# Side-chain swaps in a nanobody against a UPF0102 protein

The binder, a 117-residue nanobody, covers one face of a helix and the neighboring strand on UPF0102 protein SAMN05660236_3067 from Bacteroidota. All structures, and all judgments of whether a swap strengthens, weakens or preserves binding, are computed rather than measured.

Target sequence: MLTKYDHVVDKITIGKKGEQLAANFLMKKGFEIVMRNYRFKHAEIDLIIRRDDWLIFVEVKARSSTDFGEPEEFVDARKVNKMYEAAEEYIYATDWQGHIRFDIVSVKLGGEPVIEIFEDAIN

Starting binder: QWQLVESGGGLVQAGGSLRLSCTASGFTLDSASVGWYRQTAGNEREWVAFIDDEDNLDYADSVKGRFTISRDNAKNTVYLQMNSLKPEDTAVYYCAAFSFTENRQSWGQGTPVTVSS

Predicted starting complex, target first:
């Protein structure tokens, strides 16, 4: 029997598992995981990754097969603005001179995990 | 202070075996995801094998059934057992580890493997 507490714990566990799977997937693709859970003011970036001349700010969207609603590849405007603010601080602090991109990595849990990169998907 | 060191590379005849080691100092591998990669001159680094922080294993298709990755937390080491080696396996082999508790990734310096026909 699941309680409200068990449901909340399940959502936290799903989110952490999704981020771990996303990071492992990106490592297999040859990306360097530069930073995880980068915070600036009230904004957080799930993953900052790099490959060659690209610095990529990643939002991880984790869902289980039992979650309500459709998987969302879109990030709402307020979150996008916060992400841009945090990314600008990281770029300034590290003096990054290369290309930048904002990606979504979708992780669908339940059975065999399905992981998909949506390049340049945050606007 | 964080270091990964690969060892165990060398020259081996086709059909032979080698065991590569990836040993960490300054941090622990028991909560890390570790991958093996290889690179030939003029080419991009290619993923070979992976062991995640929960000991789930994965392999590139080109090495499945021939290579085995394993972890020895007592020695803070991840191994790549390479059997039935082919000349195409000739490369510099690198390990990389990402520690979720330390929130950082480290690469080793590489160990060369040459497989002669």
């Amino acid at each position: 029997m699941l309680t409200k507490y068990d449901h909340v714990v399940d959502k936290i566990t799903i989110g952490k598992k999704g981020e771990q799977l996303a990071a492992n997937f990106l490592m297999k693709k040859g990306f360097e995981i530069v930073m995880r859970n980068y915070r600036f003011k009230h904004a957080e970036i799930d993953l900052i990754i790099r490959r060659d001349d690209w610095l990529i700010f990643v939002e991880v969207k984790a869902r289980s097969s039992t979650d309500f609603g459709e998987p969302e590849e879109f990030v709402d405007a307020r979150k996008v603005n916060k992400m841009y603010e945090a990314a600008e601080e990281y770029i300034y602090a590290t003096d990054w001179q290369g290309h930048i991109r904002f990606d979504i990595v979708s992780v669908k849990l339940g059975g065999e995990p399905v992981i998909e990169i949506f390049e340049d998907a945050i606007n | 202070q964080w270091q990964l060191v690969e060892s165990g590379g060398g020259l081996v005849q086709a059909g032979g075996s080698l065991r590569l080691s990836c040993t960490a100092s300054g941090f622990t591998l028991d909560s890390a995801s570790v991958g093996w990669y290889r690179q030939t001159a003029g080419n991009e680094r290619e993923w070979v094998a992976f062991i995640d922080d929960e000991d789930n294993l994965d392999y590139a298709d080109s090495v499945k059934g021939r290579f085995t990755i394993s972890r020895d937390n007592a020695k803070n080491t991840v191994y790549l057992q390479m059997n039935s080696l082919k000349p195409e396996d000739t490369a510099v082999y690198y390990c990389a580890a990402f520690s979720f508790t330390e929130n950082r990734q480290s690469w080793g310096q590489g160990t060369p493997v040459t497989v002669s026909s």

Residues are numbered sequentially along each chain, not by an antibody scheme. The target's helix presents Lys17, Gln20, Ala23, Asn24, Met27 and Lys28, and its strand runs from Glu32 to Arg36. The binder's CDR1 and CDR2 loops and framework meet the helix, while CDR3 spans helix and strand. Each trial makes one swap in the working design, the best so far, which is initially the starting binder.

## Trial 1: D58E

Under D58E, the interface is predicted to weaken. Binder Asp58 in CDR2 forms a salt bridge with target Lys28. Glutamate keeps the charge but yields no reliable model of the complex, suggesting that side-chain length matters here.

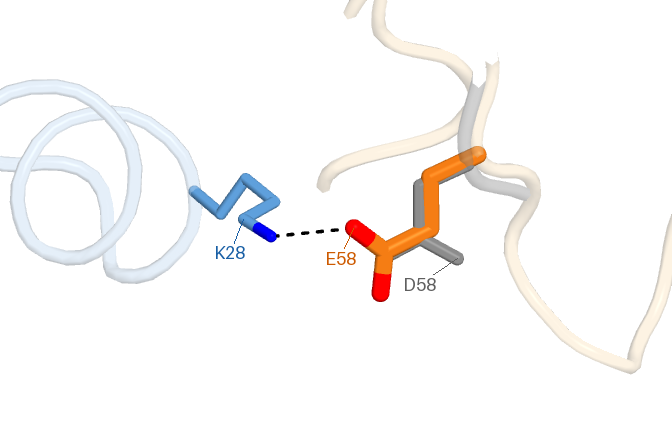
D58E beside target Lys28, with the old side chain gray, the new one orange and the target blue. In every panel, a dashed line is a polar contact in that particular model; the text goes by what most predictions agree on, which may be fewer bonds.

## Trial 2: S33H

The S33H variant is predicted to bind far more weakly than the working design. Binder Ser33 in CDR1 hydrogen-bonds to target Asn24. With histidine the binder cannot be placed with confidence, perhaps because the ring is too bulky.

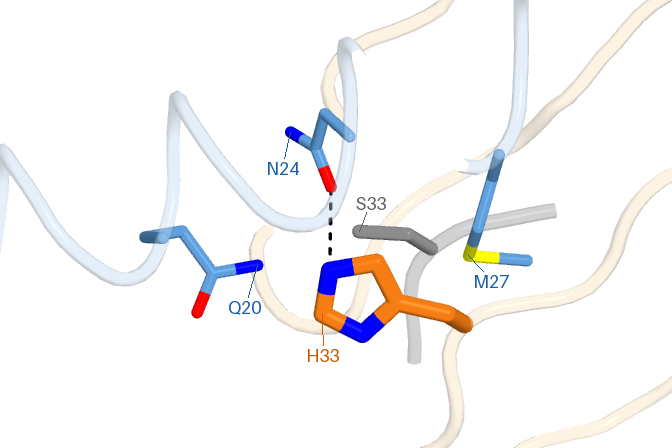
S33H with target Gln20, Asn24 and Met27.

## Trial 3: F98Y

As a result of F98Y, predicted affinity is gained. Binder Phe98 in CDR3 rests against target Met27 and Ile33. Tyrosine keeps both contacts and also reaches target Arg36, whose polar end plausibly suits the added hydroxyl. F98Y enters the working design.

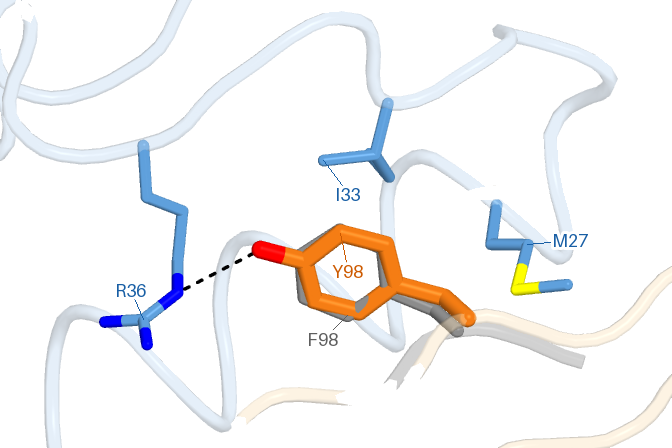
F98Y with target Met27, Ile33 and Arg36.

## Trial 4: N103Y

Under N103Y, the modelled interface becomes weaker. Binder Asn103 in CDR3 touches target Met35 and Arg36 and hydrogen-bonds to the latter's backbone. Tyrosine keeps only the packing against Arg36. Binder Tyr98 also loses its packing there, although binder Phe100 gains contact with target Glu19.

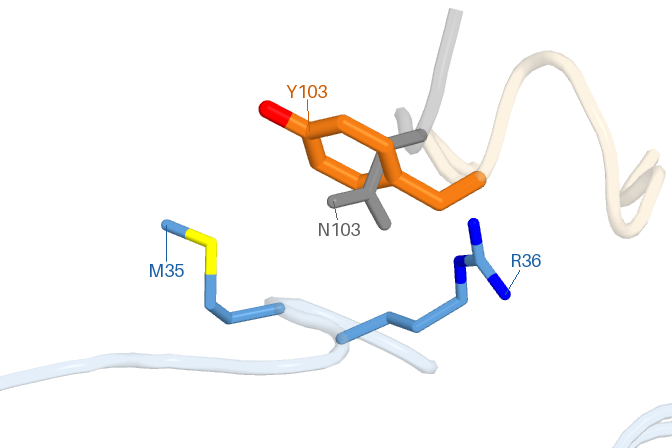
N103Y with target Met35 and Arg36.

## Trial 5: S33I

The S33I variant is computed to be a far weaker binder than the working design. Isoleucine lacks the hydroxyl that binder Ser33 offers target Asn24, and no dependable bound structure emerges. Together with the histidine result, this suggests a site for a small polar side chain.

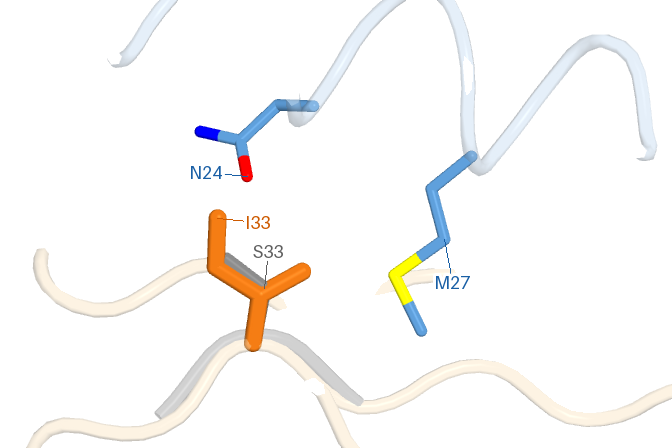
S33I laid onto the earlier design's pose, with target Asn24 and Met27.

## Trial 6: D58T

As a result of D58T, predicted affinity is lost. Neutral threonine only grazes target Lys28, and loss of the salt bridge is the likely cost. Elsewhere, binder Tyr37 gains packing against target Met27, while binder Tyr98 loses it against target Arg36.

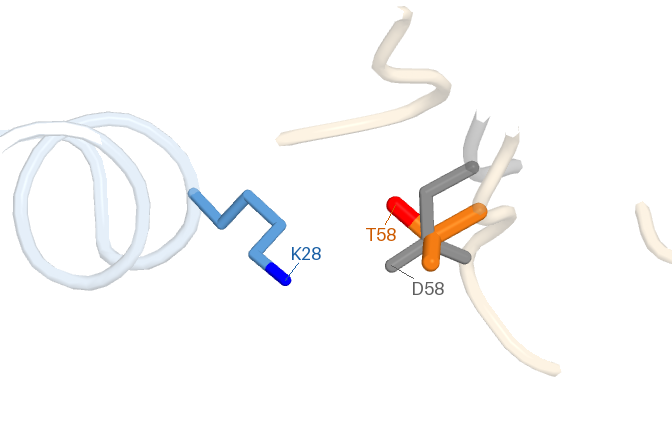
D58T with target Lys28.

## Trial 7: D52E

Under D52E, the interface is expected to become far weaker. The binder's Asp52, in CDR2, makes only marginal contact with target Asn24, yet lengthening it leaves the binding mode uncertain. There may be little room for a larger acid.

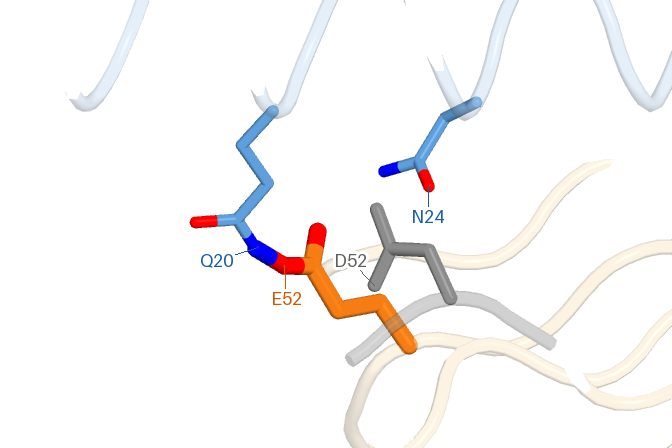
D52E with target Gln20 and Asn24.

## Trial 8: F50I

The F50I variant is predicted to bind much more weakly than the working design. Binder Phe50 in CDR2 lies across Asn24, Met27 and Lys28 of the target helix. Isoleucine gives no trustworthy complex, probably because a smaller, branched group cannot replace the ring's broad face.

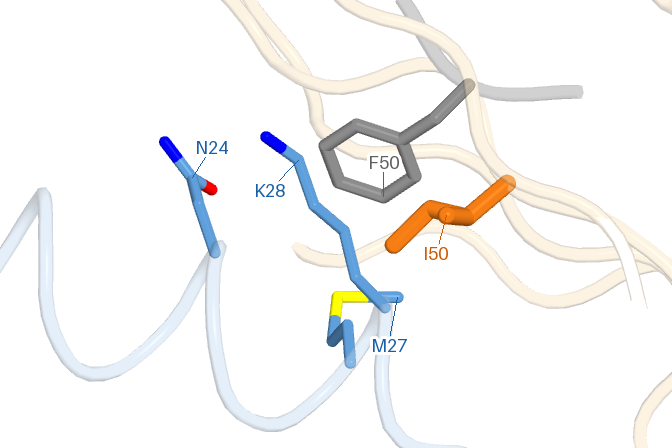
F50I with target Asn24, Met27 and Lys28.

## Trial 9: D52S

As a result of D52S, computed affinity rises. Serine at binder position 52 only brushes target Asn24, as aspartate does, so the contacts do not explain the gain. Read alongside D52E, it may reflect a preference for less bulk or less charge in this acidic loop. D52S is carried forward.

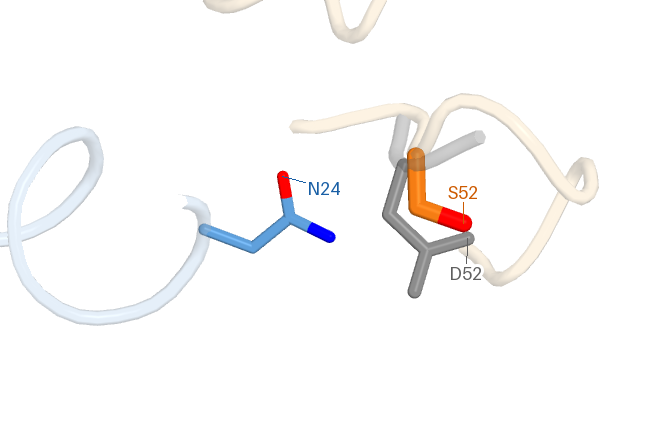
D52S with target Asn24.

## Trial 10: Y98W

Under Y98W, the predicted interface becomes far weaker. In the working design, binder Tyr98 contacts target Met27, Ile33 and Arg36 and now also hydrogen-bonds to that arginine. Tryptophan leaves the binder without a reliable placement, possibly because its double ring does not fit.

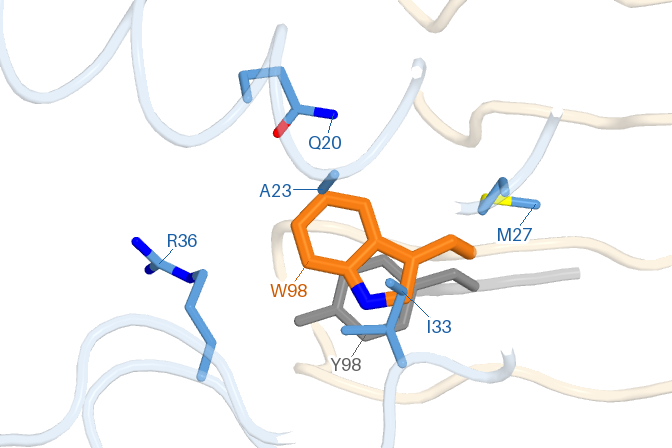
Y98W with target Gln20, Ala23, Met27, Ile33 and Arg36.

## Trial 11: Q105M

The Q105M variant is predicted to be a stronger binder than the working design. Binder Gln105 in CDR3 lies against target Met27 and Glu32 and hydrogen-bonds to the backbone of target Ile33. Methionine gives up that bond and packs against all three, while binder Asp58 adds packing with target Lys28. A flexible nonpolar chain seems to suit this largely hydrophobic patch, and Q105M is kept.

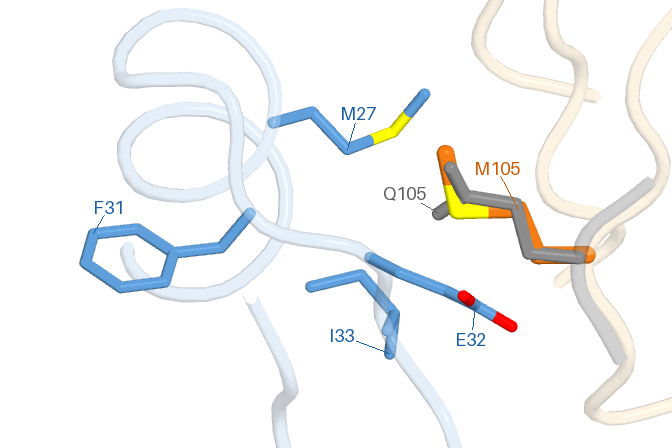
Q105M with target Met27, Phe31, Glu32 and Ile33.

## Trial 12: Y98D

As a result of Y98D, modelled affinity falls. Binder Asp98 still touches target Met27, and it forms a salt bridge with target Arg36 and a hydrogen bond with target Gln20. However, the ring's packing against target Ile33 and Arg36 disappears.

Binder residues 103 to 105 gain contacts along the target strand, but binder Asp53 and Glu54 lose their hydrogen bonds to target Gln20, and binder Phe100 leaves target Ala23. The new contacts apparently do not repay these losses.

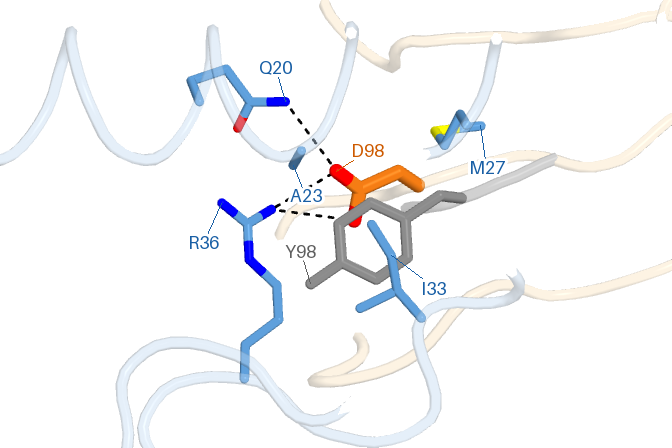
Y98D with target Gln20, Ala23, Met27, Ile33 and Arg36.

## Trial 13: N103E

Under N103E, the interface is computed to weaken. Glutamate forms a salt bridge with target Arg36 but gives up the asparagine's backbone hydrogen bond and its packing on the strand. Binder Tyr98 loses its hydrogen bond to that arginine, and binder Asp53 and Glu54 each engage target Gln20 less fully.

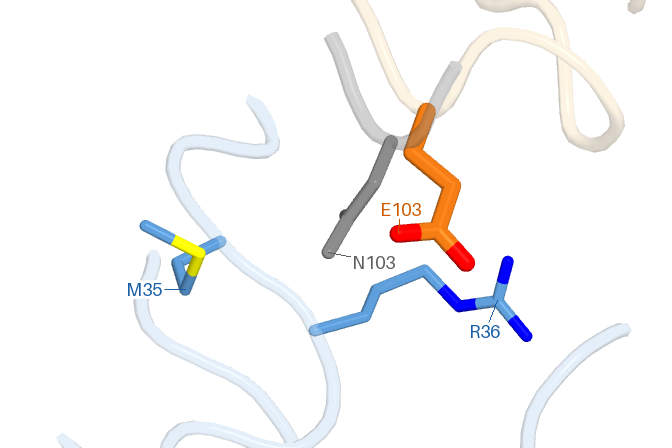
N103E with target Met35 and Arg36.

## Trial 14: D53E

The D53E variant is about equal to the working design in predicted binding. Binder Asp53 in CDR2 hydrogen-bonds to target Gln20 and Asn24 and rests against the former. Glutamate keeps only the Asn24 bond, and binder Glu54 also loses its bond to Gln20, suggesting that these Gln20 contacts contribute little. The binder retains Asp53.

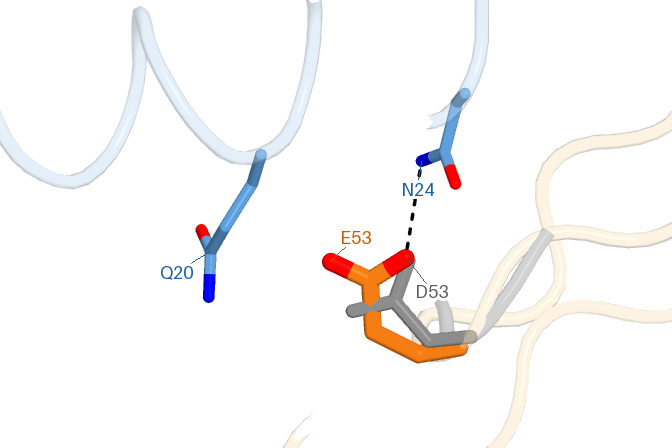
D53E with target Gln20 and Asn24.

## Trial 15: N103F

As a result of N103F, predicted affinity drops sharply. Phenylalanine touches target Arg36 but cannot hydrogen-bond to its backbone, and contact with target Met35 is lost. Binder Asp53, Glu54 and Tyr98 lose the same contacts as under N103E. Neither ring tried here seems able to replace the small amide.

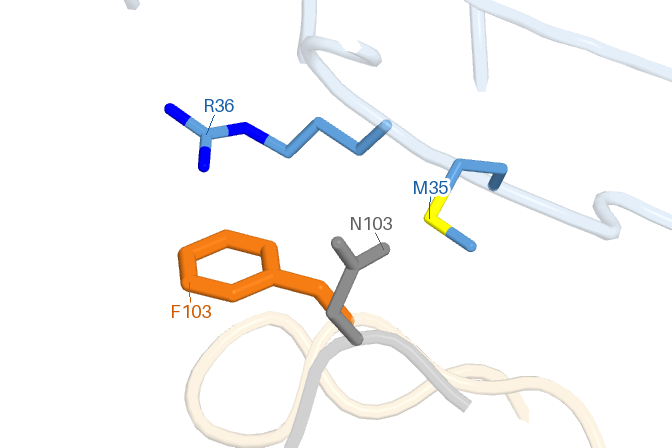
N103F with target Met35 and Arg36.

## Trial 16: N103D

Under N103D, the interface is expected to become weaker. Aspartate matches asparagine in size, yet it too trades the strand packing and backbone bond for a salt bridge with target Arg36. Binder Glu54 loses its bond to target Gln20, and binder Asp58 its packing with target Lys28. Every replacement at position 103 loses the backbone bond, making that the likely common cause.

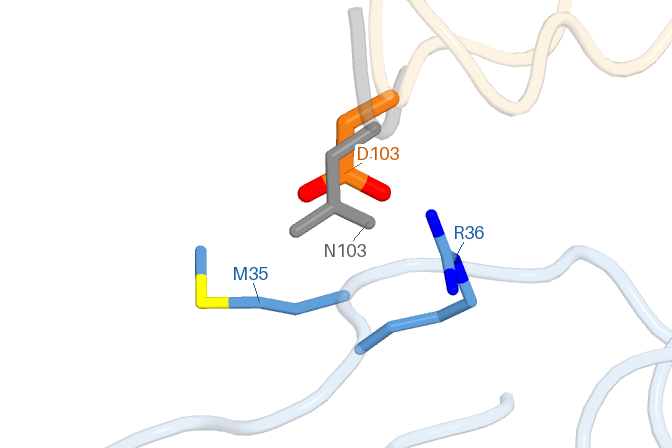
N103D with target Met35 and Arg36.

## Trial 17: Y98R

The Y98R variant is modelled as a far weaker binder than the working design. No convincing bound arrangement is found. Arginine removes the ring that covers target Met27 and Ile33 and would bring positive charge near target Arg36, either of which could be responsible.

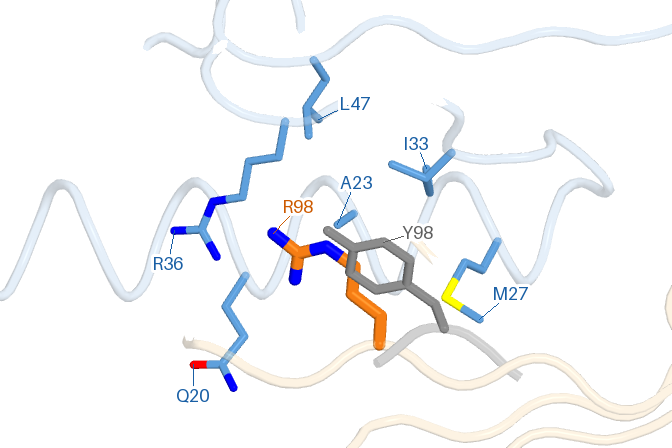
Y98R with target residues including Met27, Ile33, Arg36 and Leu47.

## Trial 18: E54D

As a result of E54D, predicted affinity is neither appreciably gained nor lost. Both acids at this CDR2 position form a salt bridge with target Lys17 and a hydrogen bond with target Gln20, so either length appears adequate. The binder retains Glu54.

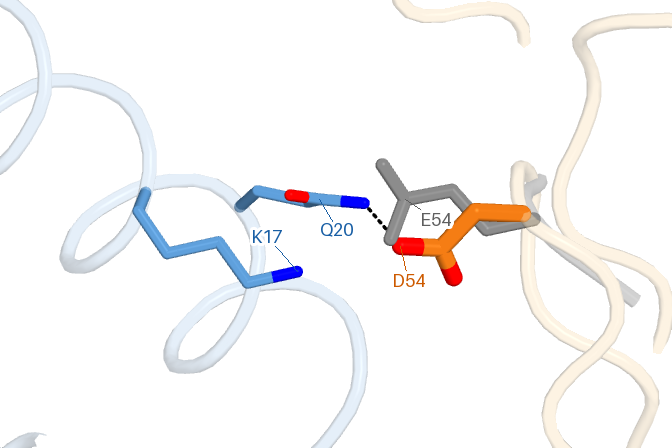
E54D with target Lys17 and Gln20.

## Trial 19: F100Y

Under F100Y, the computed interface becomes weaker. Binder Phe100 in CDR3 nestles among target Gln20, Ala23, Asn24 and Arg36, with its own backbone hydrogen-bonded to the arginine. Tyrosine adds hydrogen bonds to target Asn24 and the Gln20 backbone but no longer packs against Asn24. Binder Asp53 and Glu54 also lose their contacts with Gln20. Since similar losses are tolerated under D53E, the cost may lie in accommodating the hydroxyl.

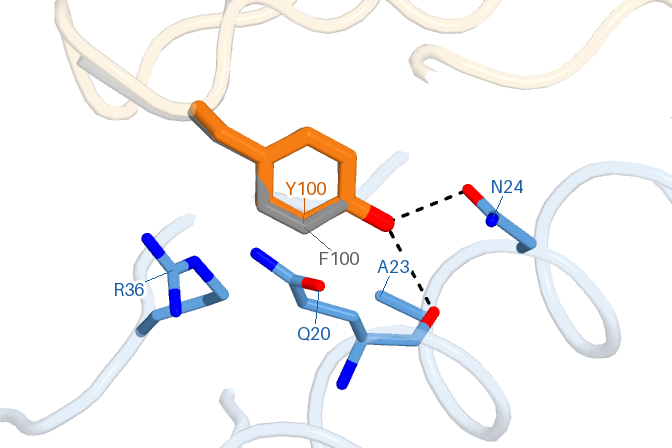
F100Y with target Gln20, Ala23, Asn24 and Arg36.

## The design with D52S, F98Y and Q105M

The best design of the series carries D52S, F98Y and Q105M. It is predicted to bind far better than the starting binder, and its interface is modelled with confidence.

Final binder: QWQLVESGGGLVQAGGSLRLSCTASGFTLDSASVGWYRQTAGNEREWVAFISDEDNLDYADSVKGRFTISRDNAKNTVYLQMNSLKPEDTAVYYCAAYSFTENRMSWGQGTPVTVSS

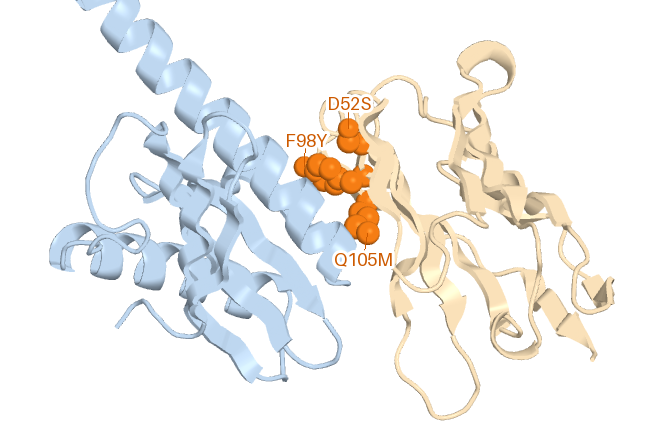
The whole final complex, with the target pale blue, the binder pale orange and the side chains changed by D52S, F98Y and Q105M as orange spheres.

## What the target wants from a binder

The predictions favor aromatic and nonpolar cover over the helix and strand. Binder Phe50, Tyr98 and Met105 converge on target Met27, and the latter two also cover target Ile33. Tyrosine is preferred at binder position 98, where it reaches target Arg36, whereas phenylalanine is preferred at position 100.

Around this core, they favor short polar side chains on the binder: Ser33 for target Asn24, Asn103 for the backbone of target Arg36, Asp58 for target Lys28, and a small neutral serine at position 52. Binder positions 53 and 54 accept either acid.

The swaps to avoid, by these predictions, add bulk at binder positions 33 or 52, remove the ring at 50, lengthen or neutralize the acid at 58, or put tryptophan or a charge at 98. Rings and acids are also disfavored at 103. In these models, a new salt bridge to target Arg36 never makes up for the packing and hydrogen bonds it replaces.